# Fitting a Minibinder to 2,3-Butanediol Dehydrogenase

The surface to be covered on this bacterial 2,3-butanediol dehydrogenase is a beta-strand edge with helices on either side and loops at its end. An 81-residue minibinder lays its third strand along that edge, resting its sheet against one flank and its helix against the other. All structures and effects on binding described here are computed, and none has been tested by experiment.

Target sequence: MNNAGIAQVQALADVTPEEVDRIMRINVQGTLWGIQAAAKKFIDRQQKGKIINACSIAGHDGFALLGVYSATKFAVRALTQAAAKEYASRGITVNAYCPGIVGTGMWTEIDKRFADITGAPVGETYKKYVEGIALGRAETPDDVASLVSYLAGPDSDYVTGQSILIDGGIVYR

Starting binder sequence: QSLSDFPSTEEIIDGHLVINVDLSGSDDPDDPDDRPVKVIIPNKDLNAPPVPVFLRLPPDDDADGRRRLRRLLRLLFSIYM

Folding the sequences together gives this model.
Amino acid sequence: MNNAGIAQVQALADVTPEEVDRIMRINVQGTLWGIQAAAKKFIDRQQKGKIINACSIAGHDGFALLGVYSATKFAVRALTQAAAKEYASRGITVNAYCPGIVGTGMWTEIDKRFADITGAPVGETYKKYVEGIALGRAETPDDVASLVSYLAGPDSDYVTGQSILIDGGIVYR
Amino acid sequence: QSLSDFPSTEEIIDGHLVINVDLSGSDDPDDPDDRPVKVIIPNKDLNAPPVPVFLRLPPDDDADGRRRLRRLLRLLFSIYM
């Protein structure tokens, strides 16, 4: 079995401690490293700035077979809140974007792993998730870019500590 | 369209791929009026850490610059997500 994303899509009963350590290192420590690097850079240069983390709908709801992945995205949301509070006095905002089902290579791999675990035909899990979207289509990179562009620009100057859903109506929080 | 269409550099810092993109149009990399942004892009290789992108933004009133920013982000999400 040679699947790069195996541990991130897995039944809770089958996840090993080593896999948890790996997923936490990738998703949680990776996000924290990015926060630390950005904050240090802005503070050393006495610059105000913005930090925008990658969260997910899985940061607001836990999803079956994505349990540890979901846990790490809840942690990203928590780190976003904590960093926002710590850096606000320096004029640094910290937010996250929470995409839904984005029709890119990541979901191709997630769907394949779902198929392996559940026995469903390849493509069926993706199609099922897309059918659950209130706006009736898969999300695109351009949809995500619209929110992130807003979060990067001046119109979001009063937005901080938020993990903002942009998912076409999957998770309502 | 490709990332080479943007004024960008890549580096590896502590095992992290870091992308720097300068959309400001400024020749002064230390301009104190800059409002830098760091965006984390998910990595479709689920064994690799997410990709931090450090942005220097166009001026707030530069509509063409803001459109370039959106195109850049669309490209990055298309490549890495």

Each design is made from the working design, the best one so far.

## The paired strand and the sheet beside it

Changing V to H at position 39 is predicted to reduce affinity greatly compared with the starting design. Binder V39, on the paired strand, nestles against target I52 and V148, whereas histidine only grazes I52. The backbone hydrogen bond from binder P36 to target K50 also disappears. A polar ring probably suits this hydrophobic spot poorly, and V39 stays.

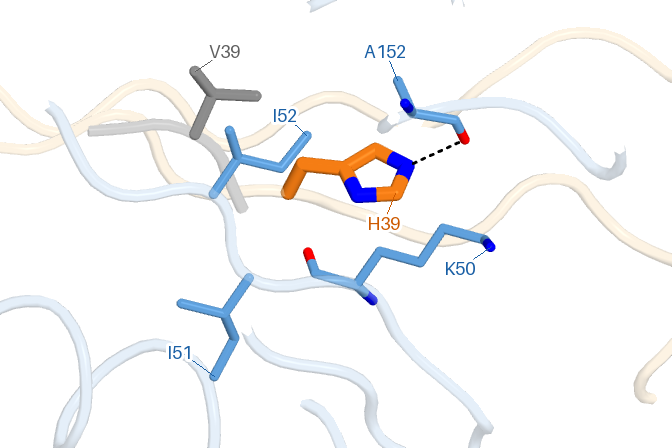
V to H at position 39 near target K50, I51, I52 and A152, with the old binder laid onto the new pose, the old side chain gray, the new orange and target residues blue. These views use one predicted model apiece and draw its polar contacts as dashes; the discussion ignores those that don't recur across predictions.

With I to L at position 13, A to Y at 48 and F to W at 54, predicted binding weakens sharply. Beforehand, binder I13 touches target W33, binder A48 brushes target I26, and binder F54 lies across target A37, A38 and K41. The edited binder cannot be placed reliably, so the cause is unresolved and all three edits are dropped.

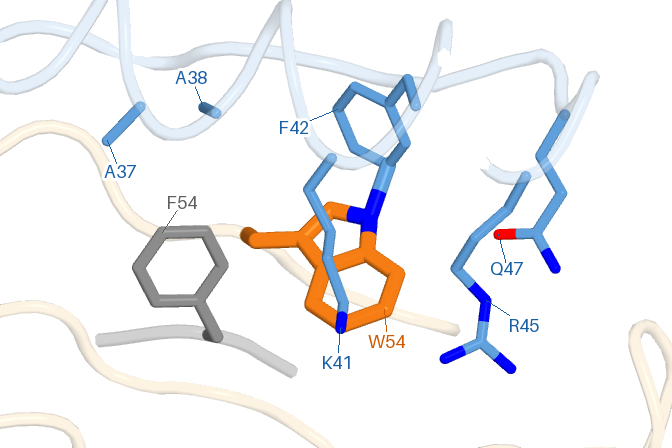
F to W at position 54, with target A37, A38, K41 and F42.

Changing V to W at position 18 is computed to be neutral for binding. The larger side chain trades target W33 for A37, while binder D14 also loses touch with W33. Gains and losses may cancel, and V18 remains.

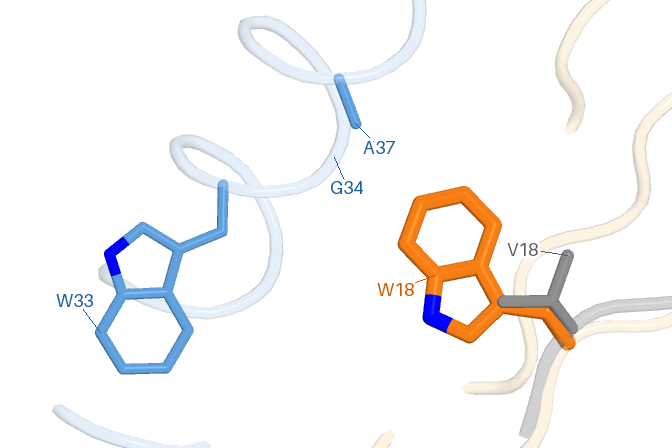
V to W at position 18, with target W33, G34 and A37.

Combining V to A at position 18, D to E at 30 and V to A at 37 is likely a major setback. Binder V18 meets target W33, and binder V37 meets target K50, I52 and A152. Neither alanine keeps a stable contact, position 30 has none before or after, and the binder shifts. Lost hydrophobic bulk is a plausible cause, though no edit is isolated. The set is discarded.

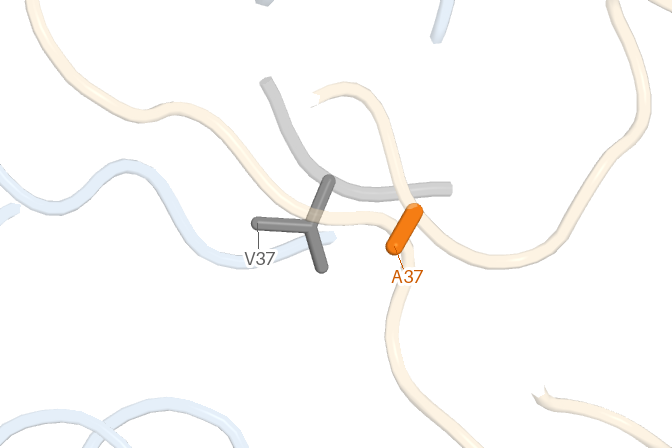
V to A at position 37, with the old binder laid onto the new pose.

Modeling D to L at position 14, K to Y at 38 and I to F at 40 places the result level with the working design. Binder position 14 moves from target W33 to Q36. Binder Y38 keeps target A38 but loses G34, which binder F40 now touches in place of target T31 and A54. The backbone pairing survives, and the set is not adopted.

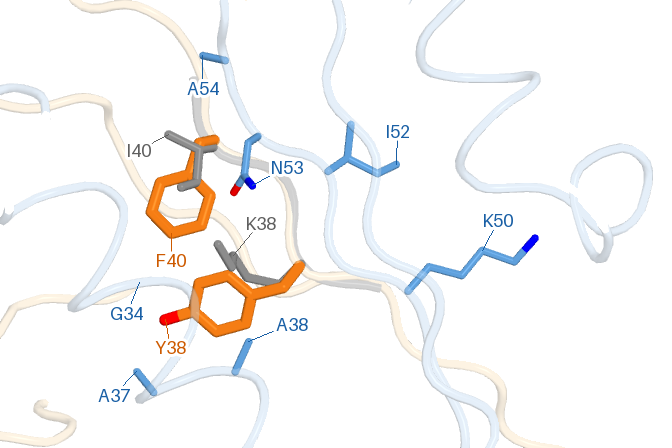
K to Y at position 38 and I to F at 40, with target G34, A38, I52 and N53.

## The loops and helix around the strand

Following P to S at position 36, N to D at 43 and L to V at 57, predicted binding is greatly reduced. Binder P36 originally rests against target F42 and Q47, binder N43 skims target M106, and binder L57 touches target A152. No dependable arrangement emerges afterward, leaving the responsible edit unknown. None is kept.

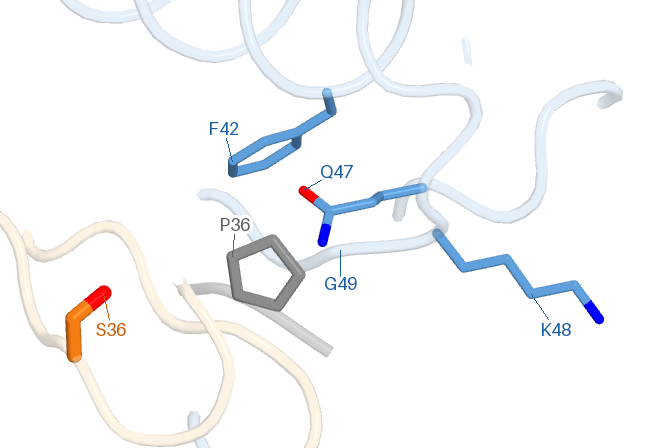
P to S at position 36, laid onto the earlier design's pose, with target F42, Q47, K48 and G49.

Changing D to E at position 30, P to Q at 36 and N to Q at 47 is predicted to reduce affinity far below that of the working design. Binder D30 has no lasting contact, but binder N47 hydrogen-bonds to target R22 and the backbone of A4. The new complex is too uncertain to interpret, and the edits are dropped. A polar residue again replaces binder P36, which is suggestive without proving a cause.

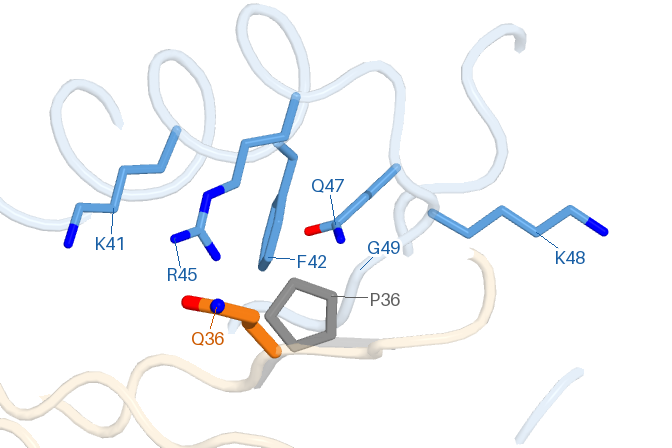
P to Q at position 36, with target F42, R45 and Q47.

With F to R at position 77, modeled binding weakens severely. From the binder's helix, F77 reaches into a hydrophobic patch of target Y97, P141, V144, A145 and V148. The arginine version finds no reliable placement, probably because burying a charge there is costly. F77 stays.

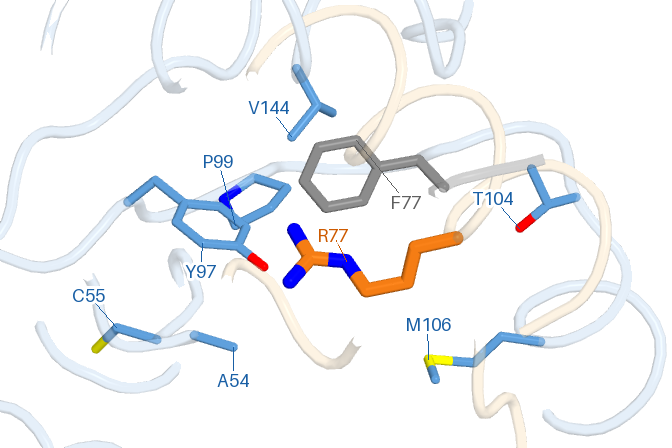
F to R at position 77, laid onto the earlier design's pose, with target Y97, P99 and V144.

Changing K to Y at position 38 alone is predicted to be favorable for binding. Tyrosine gives up lysine's hydrogen bond to the backbone of target G34, but still lies against G34 and A38, adds I51, and preserves the pairing with K50 and I52. The ring appears to fill this largely nonpolar space better, which suggests that its earlier companions at binder positions 14 and 40 offset the benefit. Y38 enters the working design.

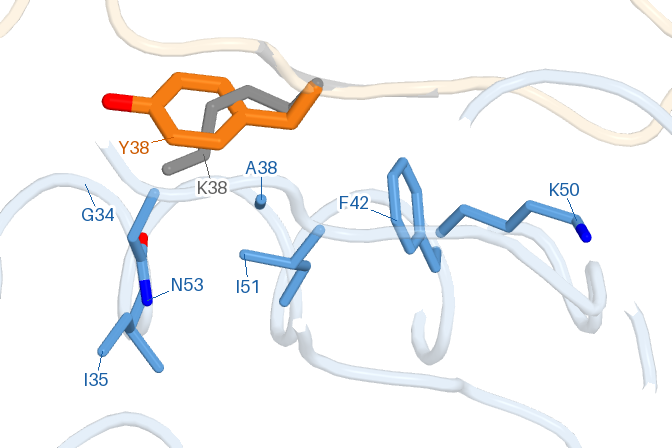
K to Y at position 38, with target G34, A38, K50 and I51.

Changing N to G at position 47 is likely a setback. In the current working design, binder N47 only brushes target N3, A4 and I26, and glycine's contacts are similarly faint. Elsewhere, backbone hydrogen bonds vanish between binder L46 and target Q8 and between binder M81 and target M106. Glycine may make the loop too flexible, so N47 is retained.

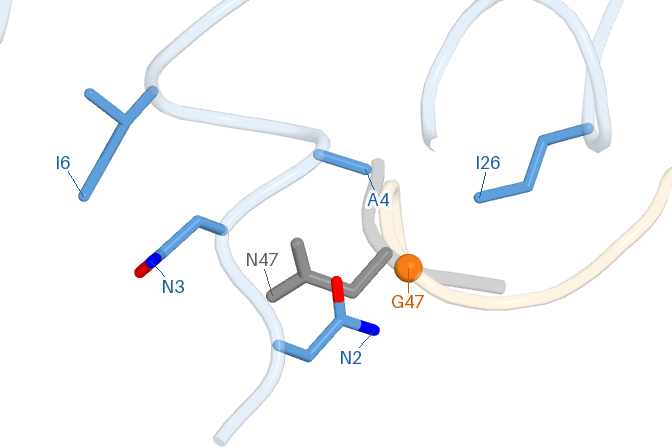
N to G at position 47, with target N2, N3, A4 and I26.

Modeling D to P at position 34, P to L at 36 and M to Q at 81 puts the result level with the working design. Binder P34 gains a backbone hydrogen bond to target Q47, while binder R35 loses its salt bridge to target D157. Binder Q81 preserves the contacts with target V102, T104 and M106. Binder L36 still covers target F42 and Q47, hinting that nonpolar character matters more here than proline itself. The edits are not carried forward.

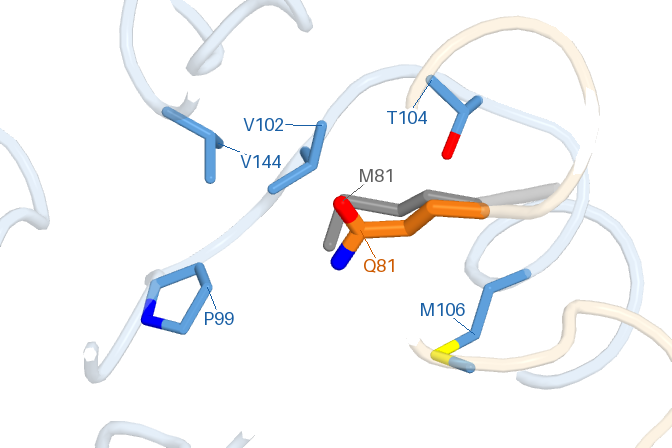
M to Q at position 81, with target V102, T104 and M106.

## The target's helical flank and its rim

Following H to R at position 16, D to N at 30 and P to H at 52, predicted binding is enhanced. Binder R16 and H52 lie against target W33, as their predecessors do, and binder N30 forms a new hydrogen bond to target R45. Binder L46 also gains target I110. Flat arginine and histidine groups can stack on tryptophan, but the credit cannot be divided. All three edits join the working design.

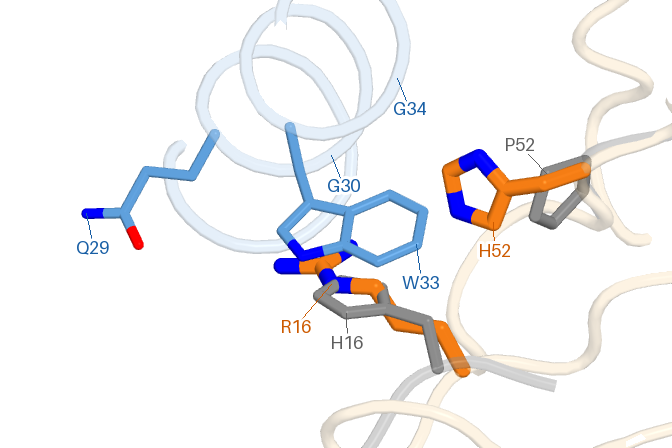
H to R at position 16 and P to H at 52, with target Q29, G30, W33 and G34.

Changing N to D at position 47 is predicted to preserve the working design's affinity. A glancing contact with target R22 becomes a salt bridge. The cost of stripping water from the charges may cancel their attraction, and N47 stays.

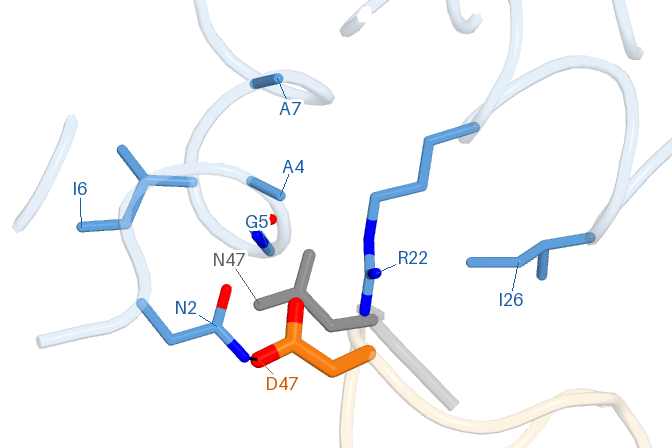
N to D at position 47, with target G5, I6, R22 and I26.

With I to V at position 13, computed binding holds steady. Both side chains touch target W33, so isoleucine's extra carbon seems dispensable. The working design is unchanged.

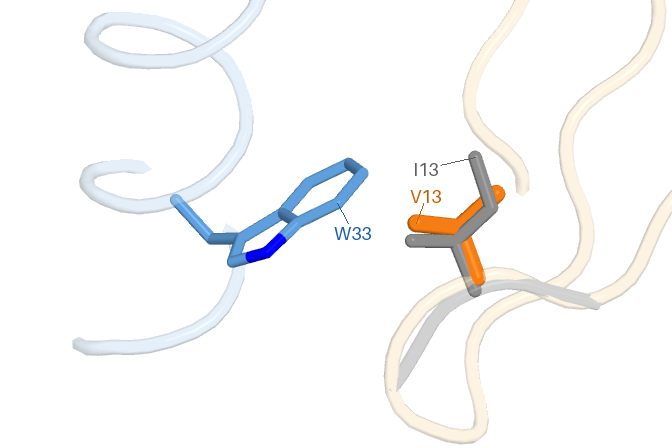
I to V at position 13, with target W33.

## The far end of the strand and the periphery

Combining I to E at position 40, L to G at 46 and N to D at 47 is expected to be neutral for binding. Binder E40 keeps the strand pairing and adds hydrogen bonds to target T31 and the backbone of A54, which may compensate for confining a charge. Binder G46 leaves target Q8, M106 and I110 and bonds through its backbone to N3 and R22, while binder D47 forms a salt bridge with target R22. The set is not adopted.

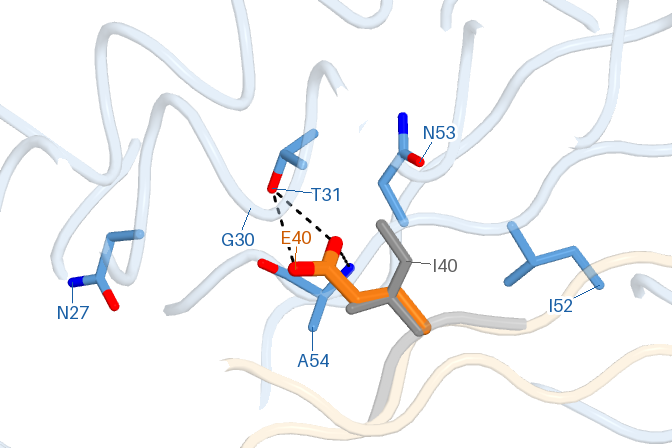
I to E at position 40, with target T31, I52, N53 and A54.

Changing E to V at position 10, I to V at 13 and N to D at 47 is likely a wash. Binder position 10 has no stable contact either way, and binder V13 still meets target W33. Binder D47 bonds through its backbone to target R22, this time without a salt bridge. The working design stands.

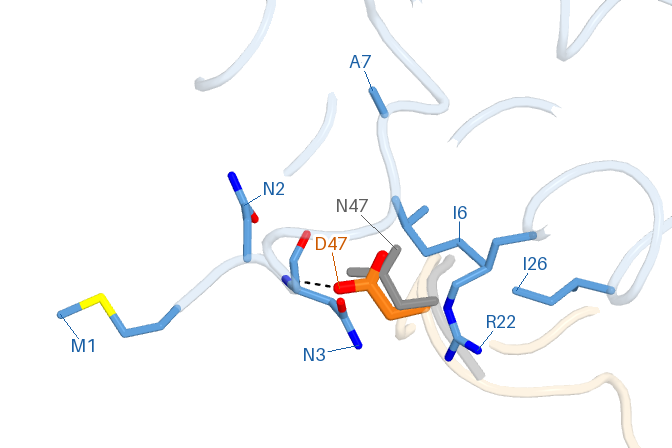
N to D at position 47, with target N3, I6, R22 and I26.

Modeling I to V at position 13, N to D at 20 and I to E at 40 places the result level with the working design. Binder V13 keeps target W33, binder D20 turns a faint contact with target K41 into a salt bridge, and binder E40 again bonds to target T31 and A54. Binder L46 loses target I110. The added polar contacts bring no evident net gain, and the edits are left out.

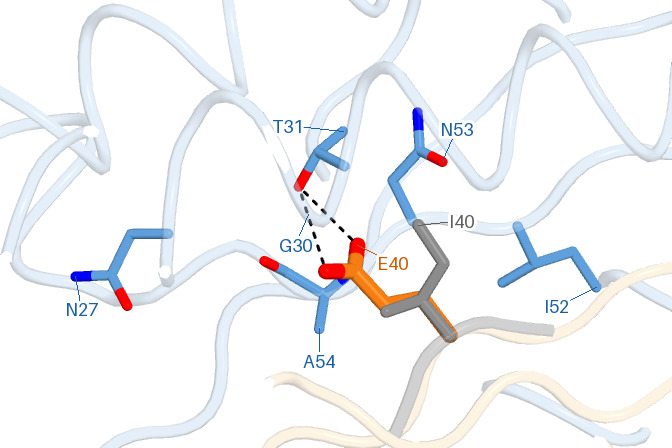
I to E at position 40, with target N27, G30, T31 and A54.

## What the target wants

The best design overall carries H to R at position 16, D to N at 30, K to Y at 38 and P to H at 52, and is predicted to bind better than the start.

Final binder sequence: QSLSDFPSTEEIIDGRLVINVDLSGSDDPNDPDDRPVYVIIPNKDLNAPPVHVFLRLPPDDDADGRRRLRRLLRLLFSIYM

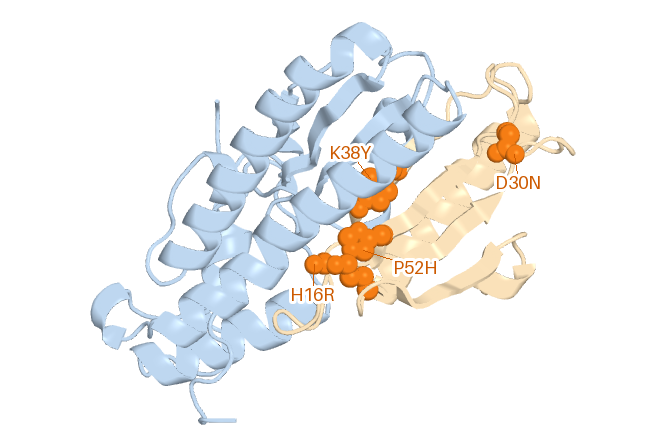
The whole final complex, with the target pale blue, the binder pale orange and side chains that differ from the start as orange spheres.

The predictions favor a binder strand whose backbone pairs with target K50 and I52, supported by nonpolar side chains: proline or leucine at binder position 36, valines at 37 and 39, and a tyrosine ring at 38. Position 40 is more permissive, accepting phenylalanine or glutamate in the combinations tried. On one flank, the models favor binder F77 in the hydrophobic patch beside target Y97. On the other, they favor covering target W33 with binder positions 13, 16, 18 and 52, with R16, H52 and the polar N30 near target R45 supported only as a group.

The same predictions argue against histidine at binder position 39, arginine at 77 and glycine at 47, and more tentatively against polar residues at 36 or shrinking 18 and 37 together. Extra salt bridges at the rim bring no predicted advantage in these designs, so the models give priority to intact strand pairing and close nonpolar packing around it.